Designing a small helical binder for a Bacteroidota nitroreductase domain-containing protein

The site on this target is made of loops in which acidic and basic side chains lie among aromatic rings and exposed backbone. A binder must cover the greasy patches while giving partners to the polar groups it takes out of water.

Target sequence: MNFLELVKARYSARKYAGRSVEIEKLEYIMECVRLAPSAVNFQPWRFKIVTDEPTLKALQQCYKREWLATAPCIIVACTNHEESWHRRADNKDHADIDIAIAVEHLCLAATEQGLGTCWVCNFDASQCSTVLGLPEYIEPAVLIPVGYAEDEPVEKKRKMLNEILF

Starting binder: GSLEDAMERVLYKVYRRFRKRLPYIPREFLEDPEEIEFFFEYLLLRKGYDVKKDKKLRRKFKRLMKQMIRGIKEEVRRREQ

In silico complex, binder last:
């Protein structure tokens, strides 16, 4: 599978088989995440792989859609605000950009391994922090269910190249 | 006063954590004292210490940062030898 085929194959899966994800696949995915670039190589991120049922149920309460409950694994992608780089000219915190790079490595690597993922952003981050016992400077940014997808991709309309280039 | 002393304790704590990250940080950043000061100004602001607006805090911060930056430069130099 070449890179363009991989990018075309990745989609937001919203129904997962109960089958657990093999540890070797999770290890491969996390190596791809570890190799992501970041501003000034600050690597302002922490990840938690959640597979135990009690924690999965608690995380599912942070999100209102029932389909998340089908996922056998949720990777919680967090920013570390004590380690993030800030652009000097305008004080822009680069943490959200850096985590997005790492999480897209995650999703593409998972797709290459035959797994589905989804970017879940509209969740209760404060509740998630409580569930995971996170310190103040660690902010959960994205919940990523990971598993064998049981739904089908829905065709998405993309802007034309002349609509994103200027 | 006690506000400056509290800031000093926080600054040393975040400085020690930063020292553990030195192997990952590009040399160009570590050789730029303005970038290092800016990073610690941000961390102190997160902890409630605005060294840009409080003159007593700023004076103590600049003095401590001079010492800390010297220590970083010595560590970088030591690695080259």
């Amino acid at each position: 599978m070449n890179f363009l085929e991989l990018v075309k194959a990745r989609y937001s899966a919203r129904k997962y088989a109960g089958r657990s994800v093999e540890i070797e696949k999770l290890e491969y995915i996390m190596e791809c995440v570890r190799l992501a670039p970041s501003a000034v190589n600050f690597q302002p991120w922490r990840f938690k792989i959640v597979t135990d049922e009690p924690t999965l149920k608690a995380l599912q309460q942070c999100y209102k859609r029932e389909w998340l409950a089908t996922a056998p694994c949720i990777i919680v992608a967090c920013t570390n605000h004590e380690e993030s780089w800030h652009r000097r000219a305008d004080n822009k915190d680069h943490a959200d950009i850096d985590i997005a790079i790492a999480v897209e490595h995650l999703c593409l690597a998972a797709t290459e391994q035959g797994l589905g993922t989804c970017w879940v952003c509209n969740f209760d981050a404060s509740q998630c922090s409580t569930v995971l016992g996170l310190p103040e400077y660690i902010e959960p940014a994205v919940l990523i269910p990971v598993g064998y997808a049981e739904d089908e991709p829905v065709e998405k309309k993309r802007k034309m190249l002349n609509e994103i280039l200027f | 006063g006690s506000l400056e002393d509290a800031m000093e304790r926080v600054l040393y704590k975040v400085y020690r954590r930063f020292r553990k990250r030195l192997p990952y940080i590009p040399r160009e950043f570590l050789e730029d004292p303005e970038e290092i000061e800016f990073f610690f100004e941000y961390l102190l602001l997160r902890k409630g210490y605005d060294v840009k607006k409080d003159k007593k805090l700023r004076r103590k911060f600049k003095r401590l940062m001079k010492q800390m930056i010297r220590g970083i430069k010595e560590e970088v130099r030591r690695r080259e030898q």

All structures and binding outcomes here are computer predictions, with nothing measured. Each step changes the parent sequence, meaning the best design so far, and is compared with it. Changes are always in the binder.

1. For binding to the target, is the Arg21→Tyr, Ile25→Leu, Phe29→Leu variant an upgrade or a downgrade? Result: a large predicted downgrade, so the parent stays. In the parent, Arg21 on helix 1 hydrogen-bonds to the backbone of target Glu83, while loop residue Ile25 and Phe29 on helix 2 cover target Phe42. The variant cannot be placed reliably, so the cause is unclear.

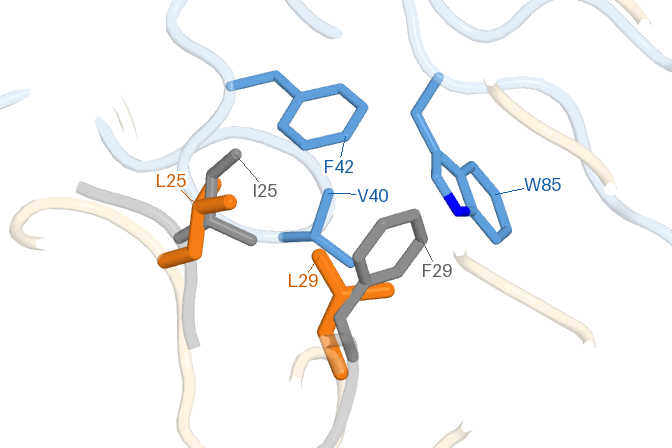
Phe29→Leu and Ile25→Leu near target Val40, Phe42 and Trp85, with old side chains gray, new ones orange and target residues blue. Only one of the repeated predictions is pictured each time, with dashes for its possible hydrogen bonds; the text goes by what most predictions agree on, which may be fewer bonds.

2. Do Arg9→Ala and Phe38→His disrupt association with the target? Result: no, predicted association is essentially unaffected, and the parent stays. Position 9 has no lasting contact either way. On helix 3, His38 gives up some of phenylalanine's packing but hydrogen-bonds to target Asn91 and the His86 backbone, possibly an even trade.

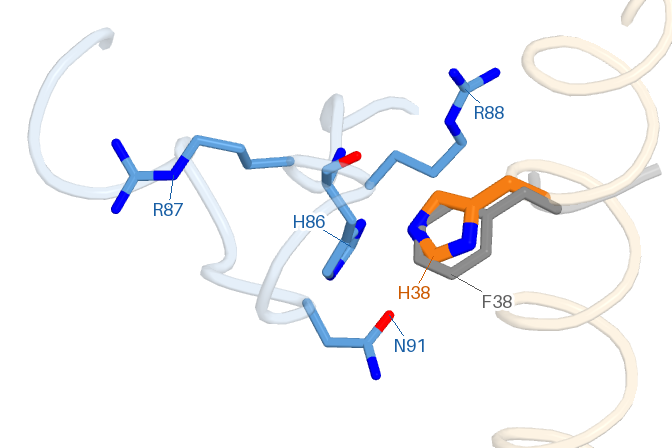
Phe38→His beside target His86, Arg87, Arg88 and Asn91.

3. Do Tyr24→Phe, Ile25→Val, Glu35→Leu and Lys47→Arg help or hurt? Result: they hurt predicted binding badly and are dropped. The parent's Tyr24 bonds through its backbone to target Asn41, and its Lys47 pairs with target Glu82. Three changes look conservative, yet no dependable bound arrangement emerges to explain the loss.

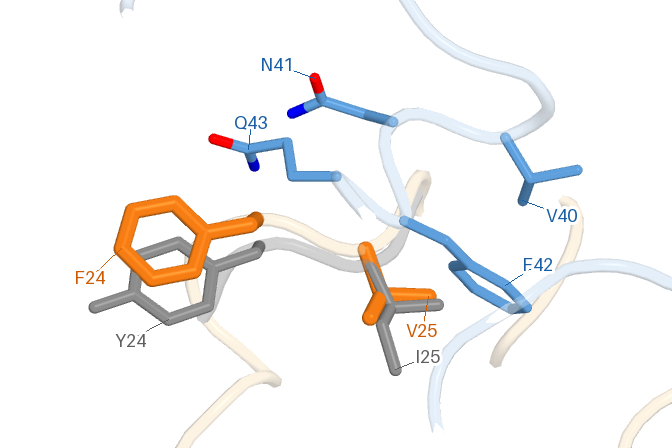
Tyr24→Phe and Ile25→Val near target Val40, Asn41, Phe42 and Gln43.

4. Is the Arg21→Met, Tyr24→Arg, Tyr42→Met variant an upgrade or a downgrade? Result: a predicted upgrade, and the new parent. Arg24 keeps the backbone bond to target Asn41, adds a bond to the Phe42 backbone, rests on Gln43 and forms a salt bridge with Glu83. Met21 loses arginine's hydrogen bond but lies against target Phe42 as well as Glu83. On helix 3, Met42 gives up a bond to the target's His81 backbone and nestles against His86 and Asn91. Helix 1 plausibly now matches both ring and acid, though the changes share the credit.

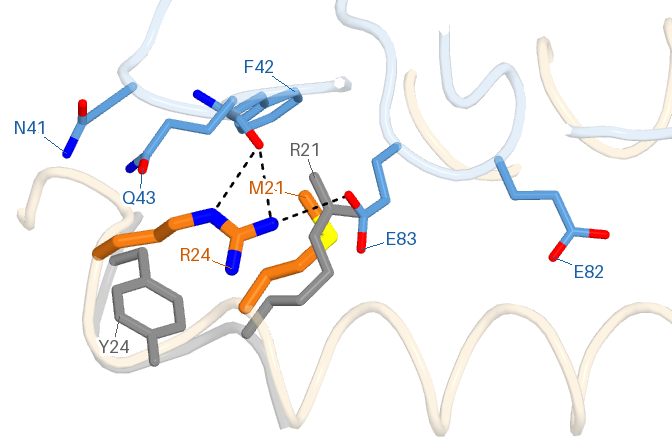
Tyr24→Arg and Arg21→Met near target Asn41, Phe42, Gln43, Glu82 and Glu83.

5. Do Met21→Thr, Arg24→Lys, Phe29→Met and Phe38→Arg disrupt association? Result: yes, predicted association is severely disrupted, and the parent stays. No trustworthy complex is found. Two packing rings vanish, and Arg38 might be repelled by target Arg87 and Arg88, but these are conjectures.

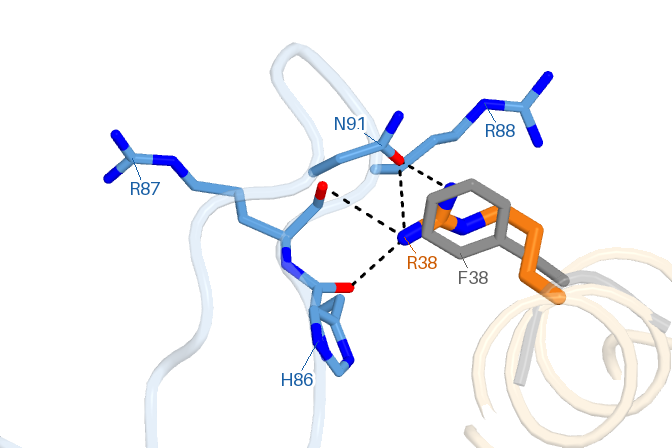
Phe38→Arg near target His86, Arg87, Arg88 and Asn91.

6. Do Lys13→His and Arg17→Val help or hurt? Result: they help predicted binding and are carried forward. On helix 1, His13 hydrogen-bonds to and lies against target Glu82, where lysine had no steady contact. Val17 still touches Glu82 but surrenders arginine's salt bridges to target Glu82 and Glu83 and its bond to Tyr137. Binder Lys47 also releases Glu82. A close fit around this acid may matter more than charge pairing.

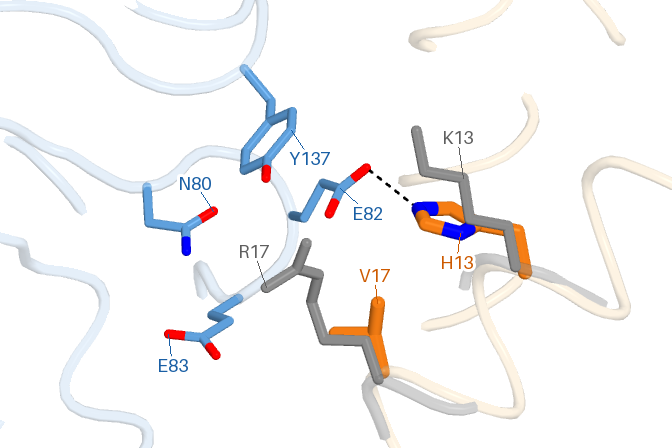
Arg17→Val and Lys13→His near target Glu82, Glu83 and Tyr137.

7. Is the Leu43→Phe, Arg46→Lys variant an upgrade or a downgrade? Result: a predicted downgrade, so the parent stays. Phe43 leans on target Glu82 as leucine did. Lys46 leaves arginine's target partners, His81, Glu136 and Tyr137, for Ser84, His86 and Asp93. Keeping the charge does not keep the contacts, although the bulkier Phe43 could also be responsible.

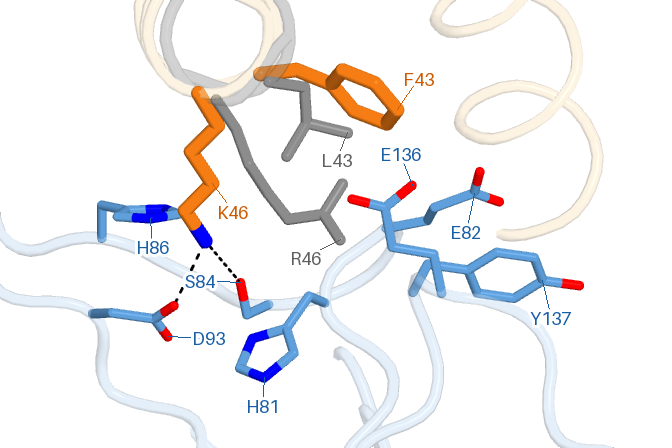
Arg46→Lys and Leu43→Phe among target His81, Glu82, Ser84, His86, Asp93 and Glu136.

8. Do Val17→Arg, Met21→Leu, Arg24→Ser and Glu34→Gln disrupt association? Result: yes, heavily in the prediction, and all are dropped. Ser24 retains only the backbone bond to target Asn41, Leu21 loses target Phe42, and Gln34 reduces a salt bridge with target Arg88 to a hydrogen bond. Arg17 regains its pairing with target Glu82, which apparently cannot compensate.

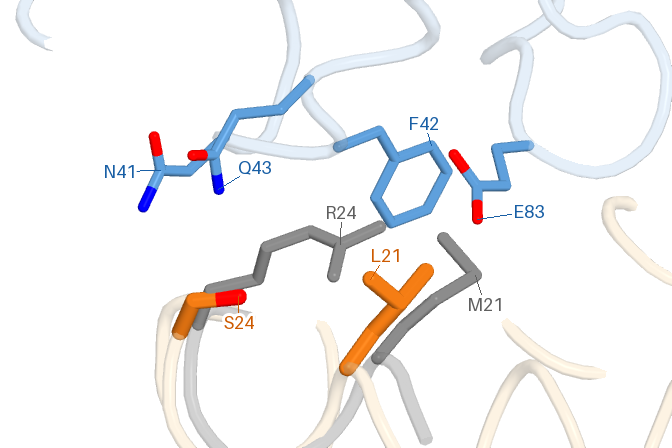
Arg24→Ser and Met21→Leu near target Asn41, Phe42, Gln43 and Glu83.

9. Do Arg24→Gln, Phe38→Leu and Met42→Phe help or hurt? Result: they hurt predicted binding greatly, and the parent stays. Gln24 still bonds to the target backbone at Asn41 and Phe42, but has no charge to pair with Glu83. Leu38 touches only target Arg88, and the binder's new Phe42 keeps target His86 but loses Asn91. Both loops seem less well held.

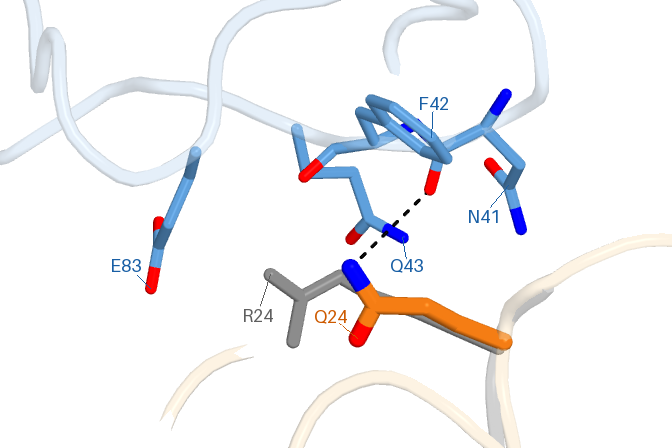
Arg24→Gln beside target Asn41, Phe42, Gln43 and Glu83.

10. Is the Phe29→Tyr, Phe38→His variant an upgrade or a downgrade? Result: a predicted upgrade, which becomes the parent. Tyr29 preserves ring packing on target Val40 and Phe42. His38 bonds to the target's His86 backbone, and binder Asp32 and Glu35 pick up contacts with target Arg88. The His38 variant in step 2 was neutral, which hints at a role for Tyr29, but the surrounding sequence differs.

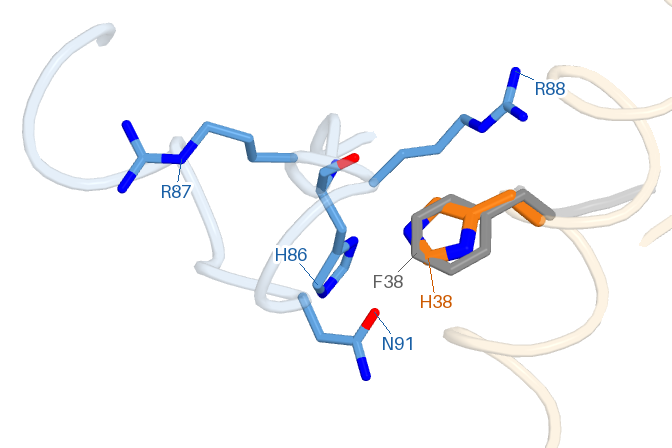
Phe38→His alongside target His86, Arg87, Arg88 and Asn91.

11. Do Arg24→Glu, Tyr29→Trp, Met42→Thr and Arg46→His disrupt association? Result: yes, the predicted disruption is large, and the parent stays. Glu24 keeps only its backbone bond and may repel target Glu83. The shorter Thr42 loses target Asn91, and His46 trades the salt bridge with target Glu136 for a bond to His86. Trp29 keeps tyrosine's contacts, making it a less obvious suspect.

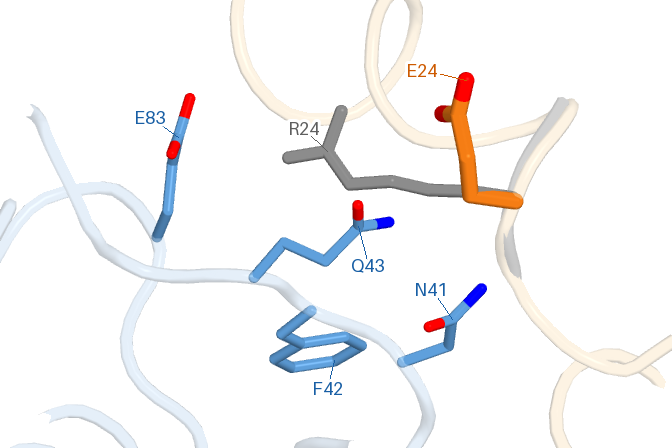
Arg24→Glu near target Asn41, Phe42, Gln43 and Glu83.

12. Do Val14→Gln, Lys20→Arg, Pro26→Asp and Leu43→Gln help or hurt? Result: they help predicted binding and enter the parent. Gln14 reaches the backbone of target Glu82, where valine had no steady contact. Binder Gln43 bonds to the target's His81 backbone while still touching Glu82. Asp26 adds a backbone-to-backbone bond with target Val40, plausibly using the NH that proline lacks. Tyr29 gains target Trp85, and position 20 stays out of contact. Satisfying exposed backbone is a likely shared benefit.

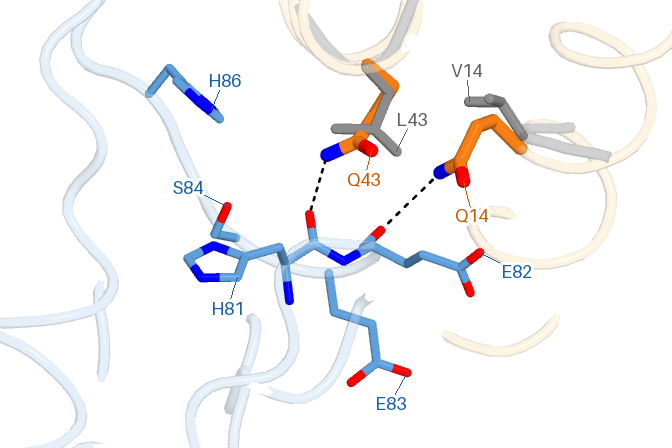
Leu43→Gln and Val14→Gln near target His81, Glu82, Glu83, Ser84 and His86.

13. Is the Gln14→Met, Ile25→Val, Glu35→Arg variant an upgrade or a downgrade? Result: neither; it is a predicted sideways move, and the parent stays. Val25 still covers target Phe42, and Met14 touches target Glu82 without the hydrogen bond. Arg35 loses the salt bridge with target Arg88. These losses appear affordable, perhaps because binder Phe18 now touches target Phe42.

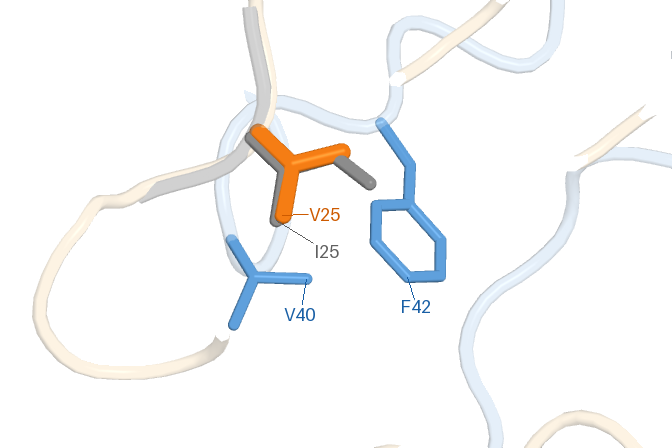
Ile25→Val beside target Val40 and Phe42.

14. Do Met21→Lys, Ile25→Val, Tyr29→His and Arg46→Lys disrupt association? Result: yes, predicted association suffers greatly, and none is kept. Lys21 gains a salt bridge with target Glu83, but Arg24 loses its hold on target Phe42 and Gln43. His29 loses target Trp85, and Lys46 again abandons target Glu136 for Asp93. Val25 was tolerated in step 13, so suspicion falls on the others.

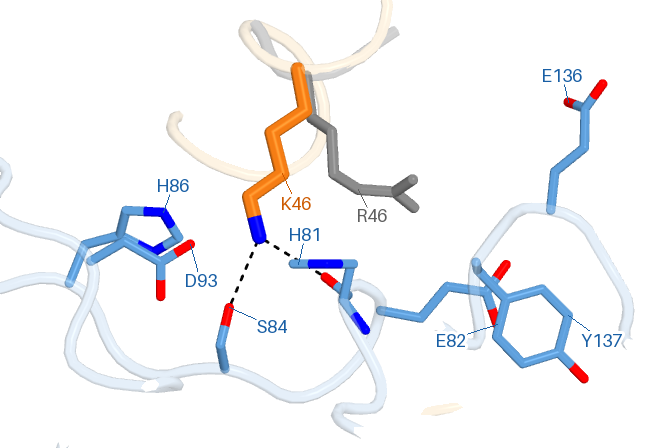
Arg46→Lys among target His81, Ser84, His86, Asp93 and Glu136.

15. Do Arg24→Glu, Tyr29→Phe, Phe39→Tyr and Arg46→Ile help or hurt? Result: they hurt predicted binding sharply, so the parent stays. Losing both arginines removes salt bridges with target Glu83 and Glu136, a likely cost. Phe29 no longer meets target Trp85. Tyr39 adds a bond to the target's Glu82 backbone, but Gln14 loses its own.

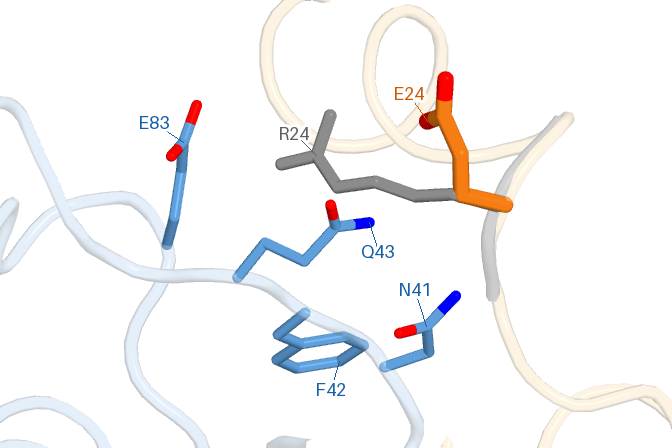
Arg24→Glu alongside target Asn41, Phe42, Gln43 and Glu83.

16. Is the Glu35→Ser, Gln43→Met variant an upgrade or a downgrade? Result: neither, by prediction, and the parent stays. Ser35 hydrogen-bonds to target Arg88 in place of a salt bridge. Met43 rests on target Glu82 without bonding to the His81 backbone. Both lost interactions seem dispensable here.

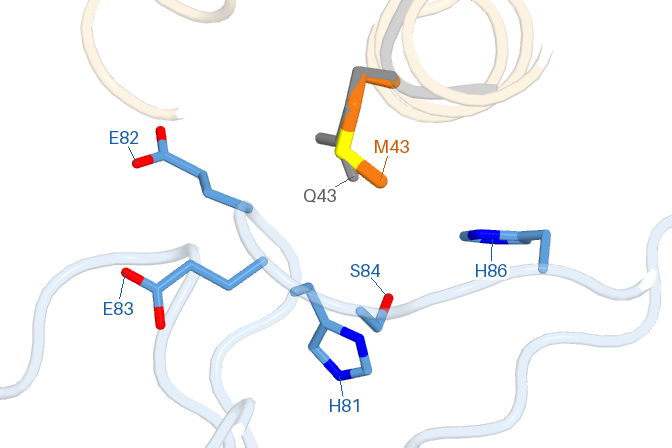
Gln43→Met near target His81, Glu82, Glu83, Ser84 and His86.

17. Do Phe39→Trp and Met42→Ile disrupt association? Result: yes, a large disruption is predicted, and both are dropped. Trp39 still touches target Phe42 and adds a bond to the Ser84 backbone, while Ile42 keeps methionine's partners. However, binder Gln14 and Val17 lose target Glu82. The larger ring or the branched side chain may shift the fit of helix 1.

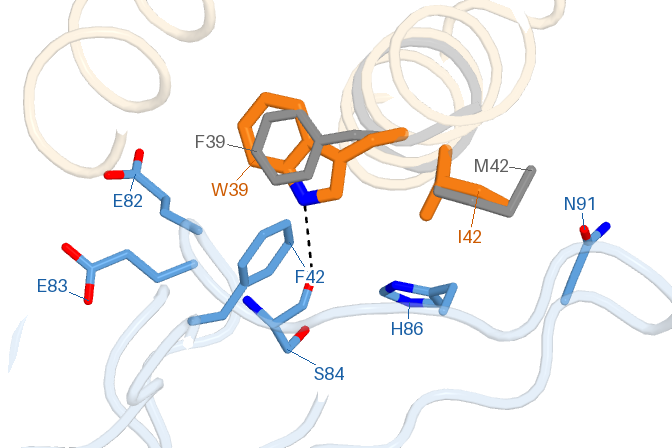
Phe39→Trp and Met42→Ile near target Phe42, Glu82, Ser84, His86 and Asn91.

18. Do Tyr29→Arg and Gln43→Leu help or hurt? Result: they hurt predicted binding considerably, and the parent stays. Arg29 keeps target Val40 but loses Phe42 and Trp85. Leu43 lacks the bond to target His81, and Gln14 loses its bond to target Glu82. Since earlier parents carried Leu43 and Met43 was tolerated, the missing ring is the likelier cause.

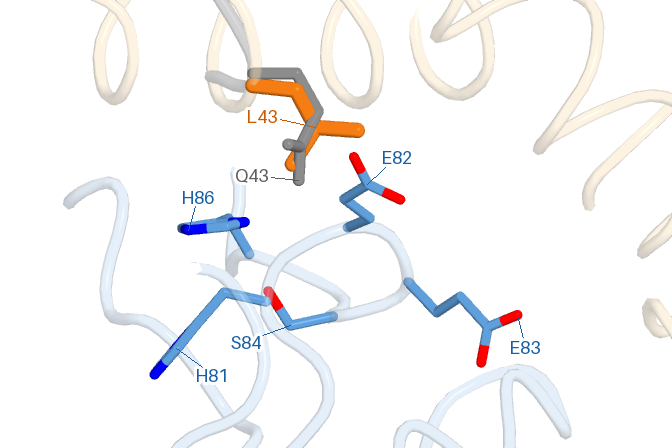
Gln43→Leu near target His81, Glu82, Glu83, Ser84 and His86.

The best design comes from step 12 and carries the changes of steps 4, 6, 10 and 12. It is predicted to bind far better than the start, with a confidently modelled interface.

Final binder: GSLEDAMERVLYHQYRVFRRMLPRIDREYLEDPEEIEHFFEMQLLRKGYDVKKDKKLRRKFKRLMKQMIRGIKEEVRRREQ

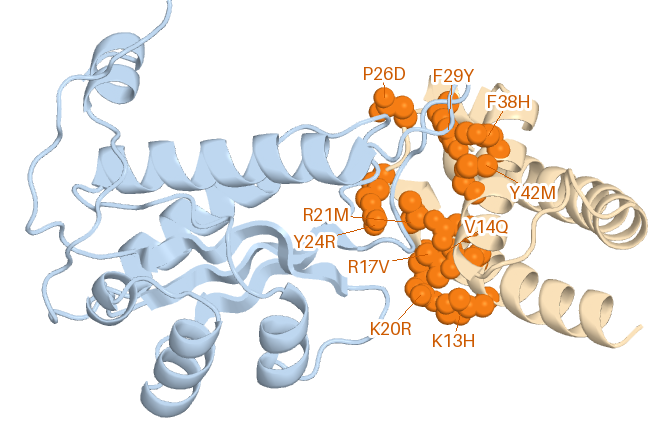
The final complex, with the target pale blue, the binder pale orange and side chains that differ from the start as orange spheres.

What does this target want? With the caution that changes always came in groups, the predictions favor hydrophobic cover for target Val40 and Phe42, supplied by binder Met21, Ile25 or Val25, Tyr29 and Phe39. They favor arginine at binder positions 24 and 46, facing target Glu83 and Glu136; every variant replacing either fared worse.

Around target Glu82, they favor a close, largely neutral set of His13, Gln14, Val17 and Gln43, with methionine tolerated at 14 or 43. Binder His38 and the flexible Met42 suit target His86 and Asn91, while Asp26 offers backbone to target Val40. Acids at binder positions 32 and 34 meet target Arg88, and position 35 is forgiving.

The predictions argue against an acid at binder position 24, lysine as a substitute for either arginine, removing the ring at 29 or enlarging the one at 39. They also caution against adding a salt bridge or hydrogen bond at the expense of neighboring contacts.